The target, a bacterial MSMEG_0570 family protein: MPDVLFDVRWPDGSTQSFYSPSLIVKDYFEAGAQYSLDDFLARTRECMTIADERVRAKYGIGCSESAMTLAGVEYGVRRFTARADAGEPDPGAGKVTVERFRSWGAPPA

The starting binder, a 115-residue nanobody: QLQLVESGGGLVQAGGSMRLSCAASRNIIDFFIGWHRQAPGKQRELVAKIFGERISYADSVKGRFTISRDNTKNTVYLQMNSLKVEDTAVYYCAAYNISTNDEYWGQGTQVTVSS

Predicted structure:
Amino acid sequence: MPDVLFDVRWPDGSTQSFYSPSLIVKDYFEAGAQYSLDDFLARTRECMTIADERVRAKYGIGCSESAMTLAGVEYGVRRFTARADAGEPDPGAGKVTVERFRSWGAPPA
Amino acid sequence: QLQLVESGGGLVQAGGSMRLSCAASRNIIDFFIGWHRQAPGKQRELVAKIFGERISYADSVKGRFTISRDNTKNTVYLQMNSLKVEDTAVYYCAAYNISTNDEYWGQGTQVTVSS
Repeated sequence: MPDVLFDVRWPDGSTQSFYSPSLIVKDYFEAGAQYSLDDFLARTRECMTIADERVRAKYGIGCSESAMTLAGVEYGVRRFTARADAGEPDPGAGKVTVERFRSWGAPPA
Repeated sequence: QLQLVESGGGLVQAGGSMRLSCAASRNIIDFFIGWHRQAPGKQRELVAKIFGERISYADSVKGRFTISRDNTKNTVYLQMNSLKVEDTAVYYCAAYNISTNDEYWGQGTQVTVSS
């Protein structure tokens, strides 16, 4: 099953890559698009649920990778929500950018 | 931070066998580990990967290559049997930490299969 990374930029400009064990993530996000923190989390939950179902259908066991990716996204969203609630400056206006998808093993762009 | 060092490459005749090793500088239990290869003029391709007990292979190497790991030695292996000339490539060990989302690569080891 093809693996894919999706590279994101958080509201403070910091970057992070997330792992998907399924290409379904490409149906939920567009490269270059911005999403609110809540929308990014909701889309990630949906596509990681489907990714887990696809891995289970193929291998007969669940996919801890989907759960770990979702946990990482939840942590990031919670962190930036807490910073906004504390009144910290947010030059990204509370948006997350999905910058690109890349194959694991492809050279960085 | 994690350092990966590949070893075991070299010249081998078609039909032969070779075992690659990837030594990690620390515990890799929470990492995806994969072997990739890049032939001259071609894009790098995933050959085999292991995470926990889940293993997968590229179709071109199924039945011939076996990935395994020894967590007590922080080492991952690629056993390559029934080697073909088209297996000639630089082989890279790579690791991805799902918890931190960090990605690490070794420097590669050359495998050359002669007819």

The site on the target combined strand residues (L5 and Q16 to Y19), helical residues (including V55, Y59, E65, M68 and A71) and loop residues (including D3, I61 and W104). It offered aromatic and aliphatic surfaces interspersed with polar and acidic groups. Both chains are numbered sequentially, without an antibody numbering scheme.

Nothing was tested at the bench: all structures and effects on binding were computed. The starting binder could not be placed on the target with confidence.

## Variant 1: Y96F

After Y96F in the binder's CDR3, the complex was predicted to be about as stable as before. The swap removed a hydroxyl and kept the aromatic ring. Neither version had a reliable pose in which to judge that hydroxyl, and the starting design was retained.

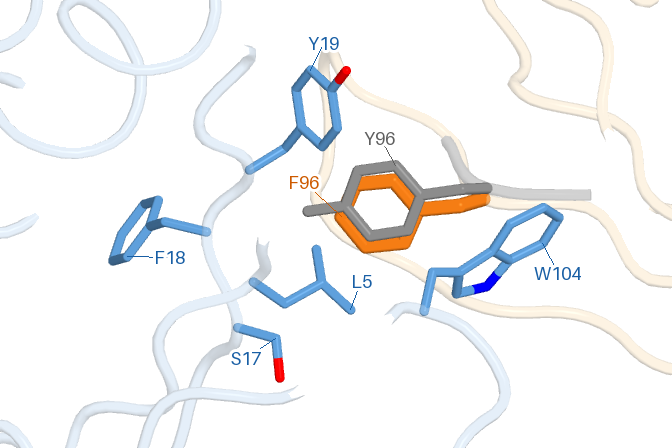
Y96F with target L5, S17, Y19 and W104, showing the old side chain in gray, the new one in orange and target residues in blue. Dashes in these pictures mark polar contacts in a single prediction; the text follows the consensus of the predictions, so the two can differ.

## Variant 2: G52S

With G52S engineered into CDR2, the target was expected to find the binder a much unchanged partner. Serine added a small polar group where glycine had allowed more backbone freedom, but the binder's placement stayed uncertain and the swap was dropped.

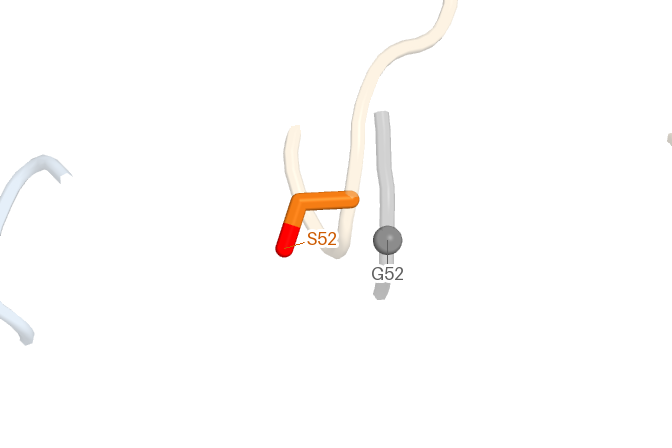
G52S, with no target residue near enough to be drawn.

## Variant 3: F51K and Y96L

F51K and Y96L in the binder: predicted to be on par with the best design so far. A CDR2 ring became a flexible, positive side chain, and a CDR3 ring became aliphatic. No clear binding mode emerged, and neither swap was kept.

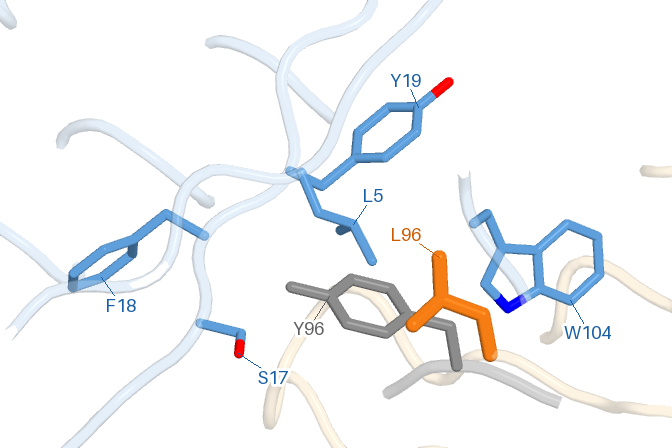
Y96L with target L5, S17, F18, Y19 and W104.

## Variant 4: K49Y

With K49Y in place, the binder was predicted to underperform the best design so far. This CDR2 swap traded a positive charge for a bulky ring. There were no trustworthy contacts to explain the decline, and the lysine stayed.

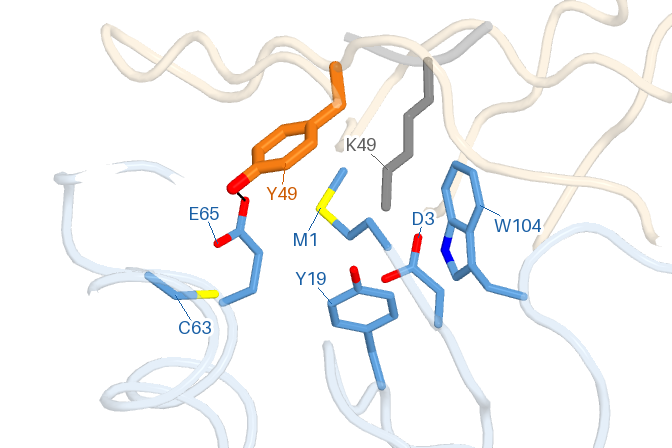
K49Y with target D3, Y19, E65 and W104.

## Variant 5: N101D

The binder bearing N101D underperformed the best design so far in the predictions. Aspartate preserved the size of this CDR3 residue while adding a negative charge. The charge may have been unwelcome, although the unresolved pose left that a guess.

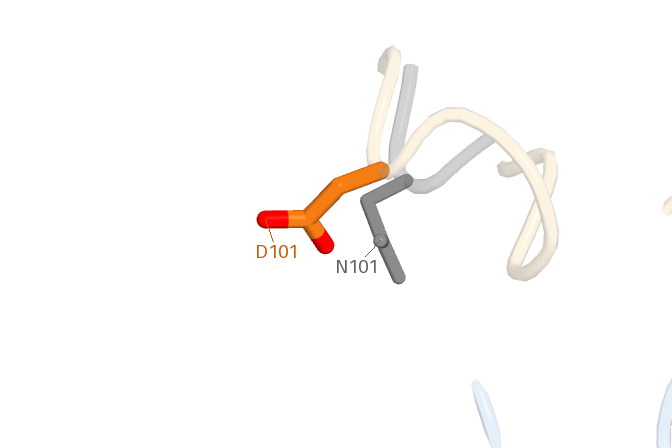
N101D, with the old binder laid onto the new pose and no target residue close enough to draw.

## Variant 6: I33V

Following I33V, the modelled complex held about as well as before. The swap trimmed one carbon from a hydrophobic CDR1 side chain. This conservative change left the docking uncertain and was not carried forward.

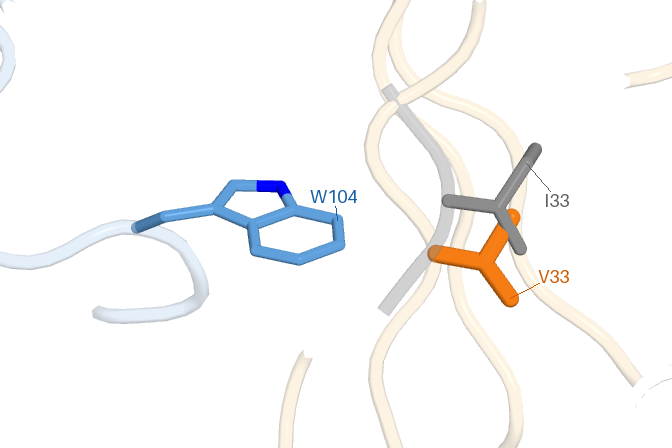
I33V with target W104.

## Variant 7: F32W and R54Y

Engineering in F32W and R54Y gave the target what was predicted to be a looser partner. The CDR1 ring grew, and a positive CDR2 residue turned aromatic. With two simultaneous swaps and no dependable pose, neither could be singled out.

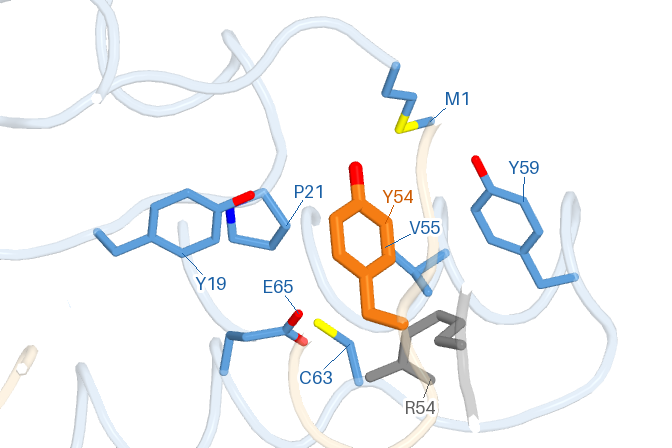
R54Y with target Y19, P21, V55, Y59 and E65.

## Variant 8: A95M and I98N

A95M and I98N in CDR3: a poorer predicted binder than the best design so far. One swap added bulk, while the other replaced a hydrophobic side chain with a polar amide. The interface remained too uncertain to reveal a cause.

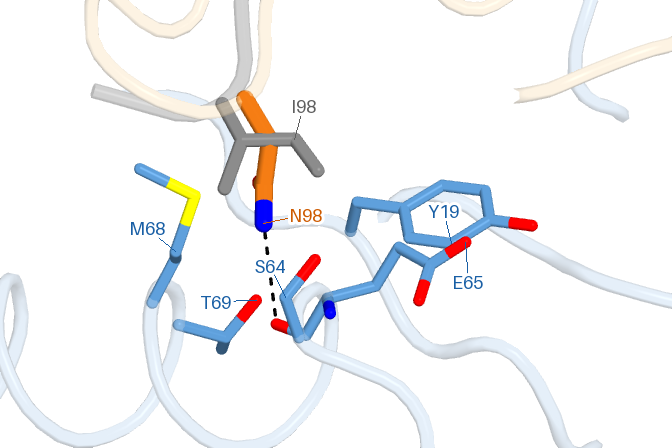
I98N with target Y19, E65, M68 and T69.

## Variant 9: G34L and Y96W

With G34L and Y96W in place, the binder fell behind the best design so far in predicted binding. Both swaps added volume, in CDR1 and CDR3 respectively. Crowding was conceivable, but no reliable pose supported it. The starting sequence still led.

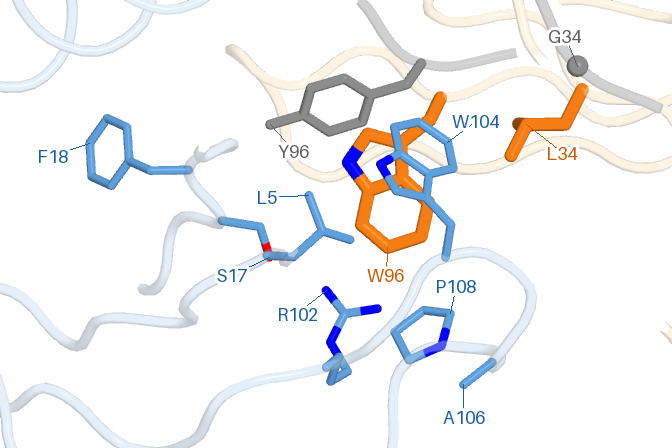
Y96W and G34L with target L5, S17, F18 and W104.

## Variant 10: N101S

The binder bearing N101S was predicted to outperform the best design so far by a wide margin. It now adopted a confident pose, in which S101 of CDR3 rested against target Q16 and hydrogen-bonded both to that residue and to the backbone of target S17.

Serine's short reach probably let its hydroxyl fit against the strand where the larger asparagine and aspartate could not. Polar side chains are not interchangeable, because hydrogen bonds depend on distance and angle. N101S was carried forward.

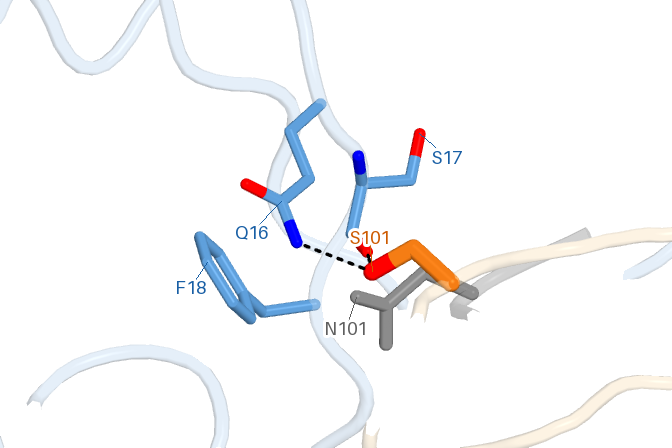
N101S with target Q16, S17 and F18.

## Variant 11: T100S

After T100S, the computed strength of the complex stayed about the same. Threonine and serine alike only grazed target Q16, which suggested that the deleted methyl group had little to do at the interface. The binder kept T100.

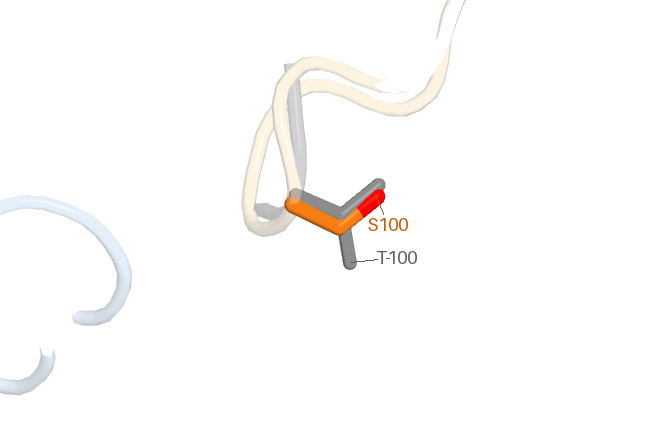
T100S, with no target residue within drawing distance.

## Variant 12: F32I and V51 in place of F51

With F32I and F51V engineered in, the target was expected to find the binder a far tighter partner. In CDR1, I32 lay against target Y19 and W104, just as phenylalanine had. In CDR2, F51 had touched target E65 and M68, whereas V51 touched Y19 and E65.

Nearby, binder D30 gained contact with target M68, and the backbone of binder G52 formed a hydrogen bond to target E65. Binder K49 lost its packing against target D3, and binder R54 its hydrogen bond to the backbone of target G62. The smaller, branched side chains may have let the loops settle more snugly, though their separate contributions were unknown. Both were kept.

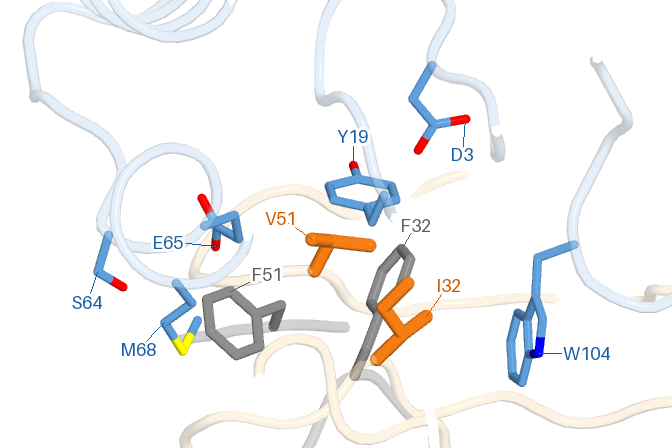
F51V and F32I with target Y19, E65, M68 and W104.

## Variant 13: I32L, V51Q and A94W

I32L, V51Q and A94W together: predicted to bind far more poorly than the best design so far. Binder L32 retained target Y19 and W104 as neighbours. Binder Q51 exchanged packing against target Y19 and E65 for a hydrogen bond to Y19, while W94 in CDR3 reached target G105 as well as W104.

The recently gained contacts of binder D30 and G52 disappeared, and binder Y96 shifted from target W104 to Y19. A new salt bridge from binder E103 to target R102, and contact between binder W105 and target G105, did not compensate. The added bulk plausibly displaced the binder, so that new contacts came at the cost of overall fit.

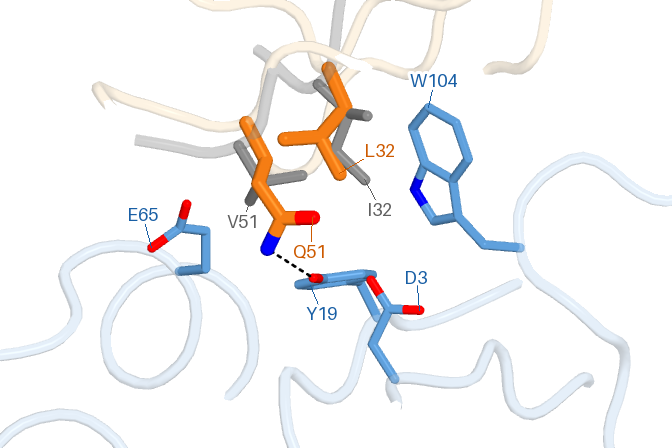
V51Q and I32L with target D3, Y19, E65 and W104.

## Variant 14: R54G, I98T and E103D

With R54G, I98T and E103D in place, the binder was predicted to fall far short of the best design so far. Beforehand, binder R54 had leaned on target Y59 and formed a salt bridge with target E65. Binder I98 had nestled among target Y19, E65, M68 and T69, and binder E103 had hydrogen-bonded to target W104.

Afterwards, the binder could no longer be placed reliably. Shortening all three side chains probably removed several supports at once, but the loss could not be assigned to any one swap. All were discarded.

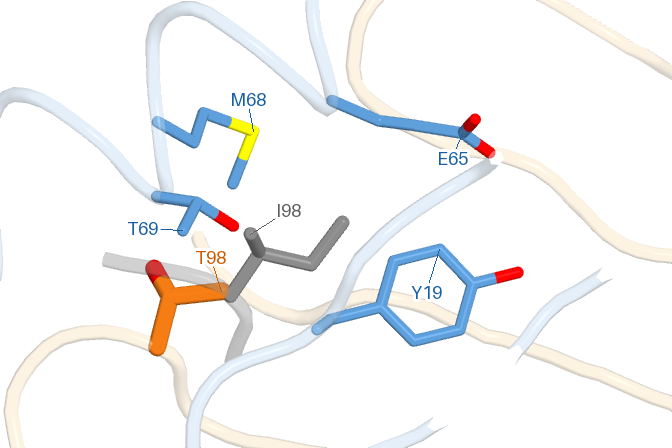
I98T with target Y19, E65, M68 and T69.

## Variant 15: Y96F

The binder bearing Y96F outperformed the best design so far in modelled binding. Tyrosine had contacted target L5 and W104 and hydrogen-bonded to the backbone of target S17. Phenylalanine gave up that bond but packed against all three residues, and binder S99 gained contact with target M68.

Perhaps the hydroxyl's bond had not repaid the cost of shedding water, or the ring sat better without it. The same swap had made no clear difference in variant 1, suggesting that its value depended on an established interface. This time it was kept.

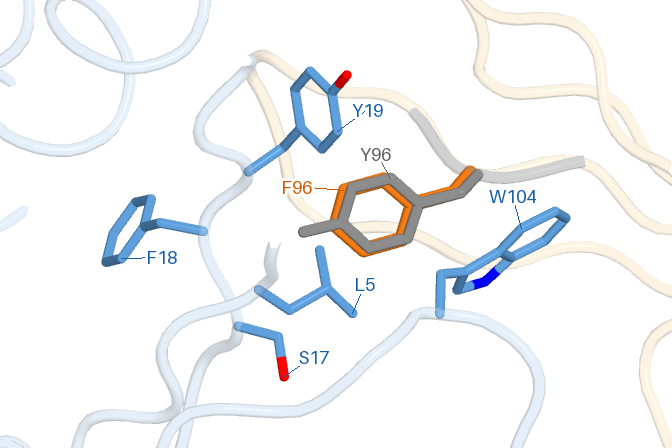
Y96F with target L5, S17, F18, Y19 and W104.

## Variant 16: D30G, E53F and S99L

Owing to D30G, E53F and S99L, the complex was predicted to strengthen. Binder E53 had lacked a steady partner, whereas F53 lay against target V55, Y59 and I61, a hydrophobic patch suited to an aromatic ring. Binder L99 met target A71, where serine had met M68. Binder G30 only brushed target M68, against which aspartate had packed.

Burying more nonpolar surface was a plausible explanation, although no variant separated these swaps. All three were carried forward.

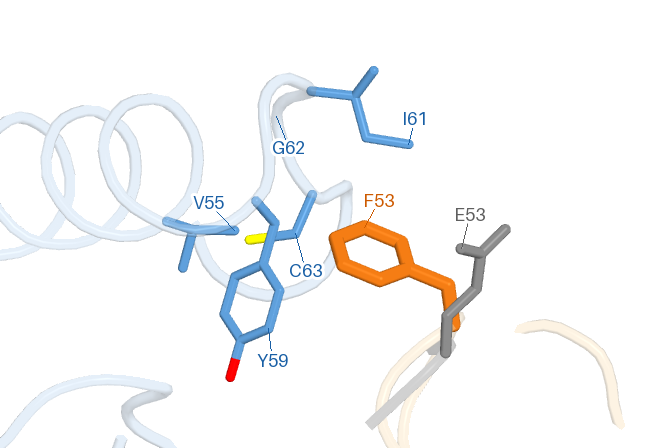
E53F with target V55, Y59 and I61.

## The design and its interface

The best design overall was variant 16, which combined D30G, F32I, F51V, E53F, Y96F, S99L and N101S. It had a confidently modelled interface and was predicted to bind far better than the start.

Its sequence: QLQLVESGGGLVQAGGSMRLSCAASRNIIGFIIGWHRQAPGKQRELVAKIVGFRISYADSVKGRFTISRDNTKNTVYLQMNSLKVEDTAVYYCAAFNILTSDEYWGQGTQVTVSS

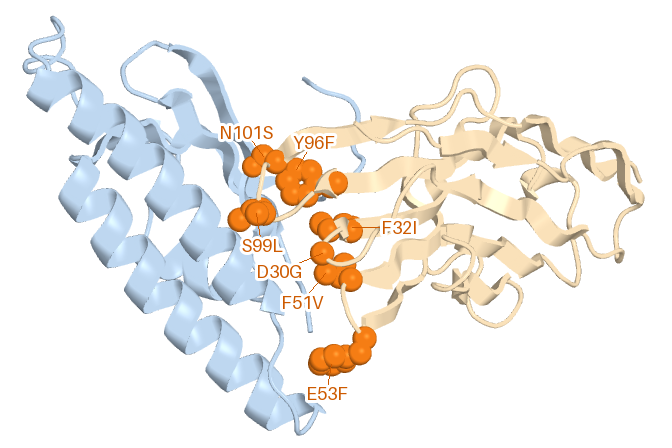
The whole final complex, with the target in pale blue, the binder in pale orange and side chains that differ from the start as orange spheres.

The predictions favored a binder that surrounded target W104. Binder I32, K49, A94 and F96 packed against it, as did framework H36 and L46, while binder E103 supplied a hydrogen bond. Around target Y19 and E65, the preferred binder residues were branched and hydrophobic: V51 and I98, with I32 also reaching Y19. An aromatic residue at binder position 53 and leucine at 99 extended the nonpolar contact, with binder R54 alongside on target Y59.

The favored polar contacts were precisely placed: a small serine at binder position 101 against target Q16 and S17, a lysine at 49 forming a salt bridge with target D3, and the backbone of binder G52 bonding to target E65.

The predictions argued against aspartate at binder position 101 and tyrosine at 49, although both were tried before a pose was established. In combined swaps, they most strongly disfavored adding bulk at binder positions 51 and 94 alongside I32L, and shortening the side chains at 54, 98 and 103.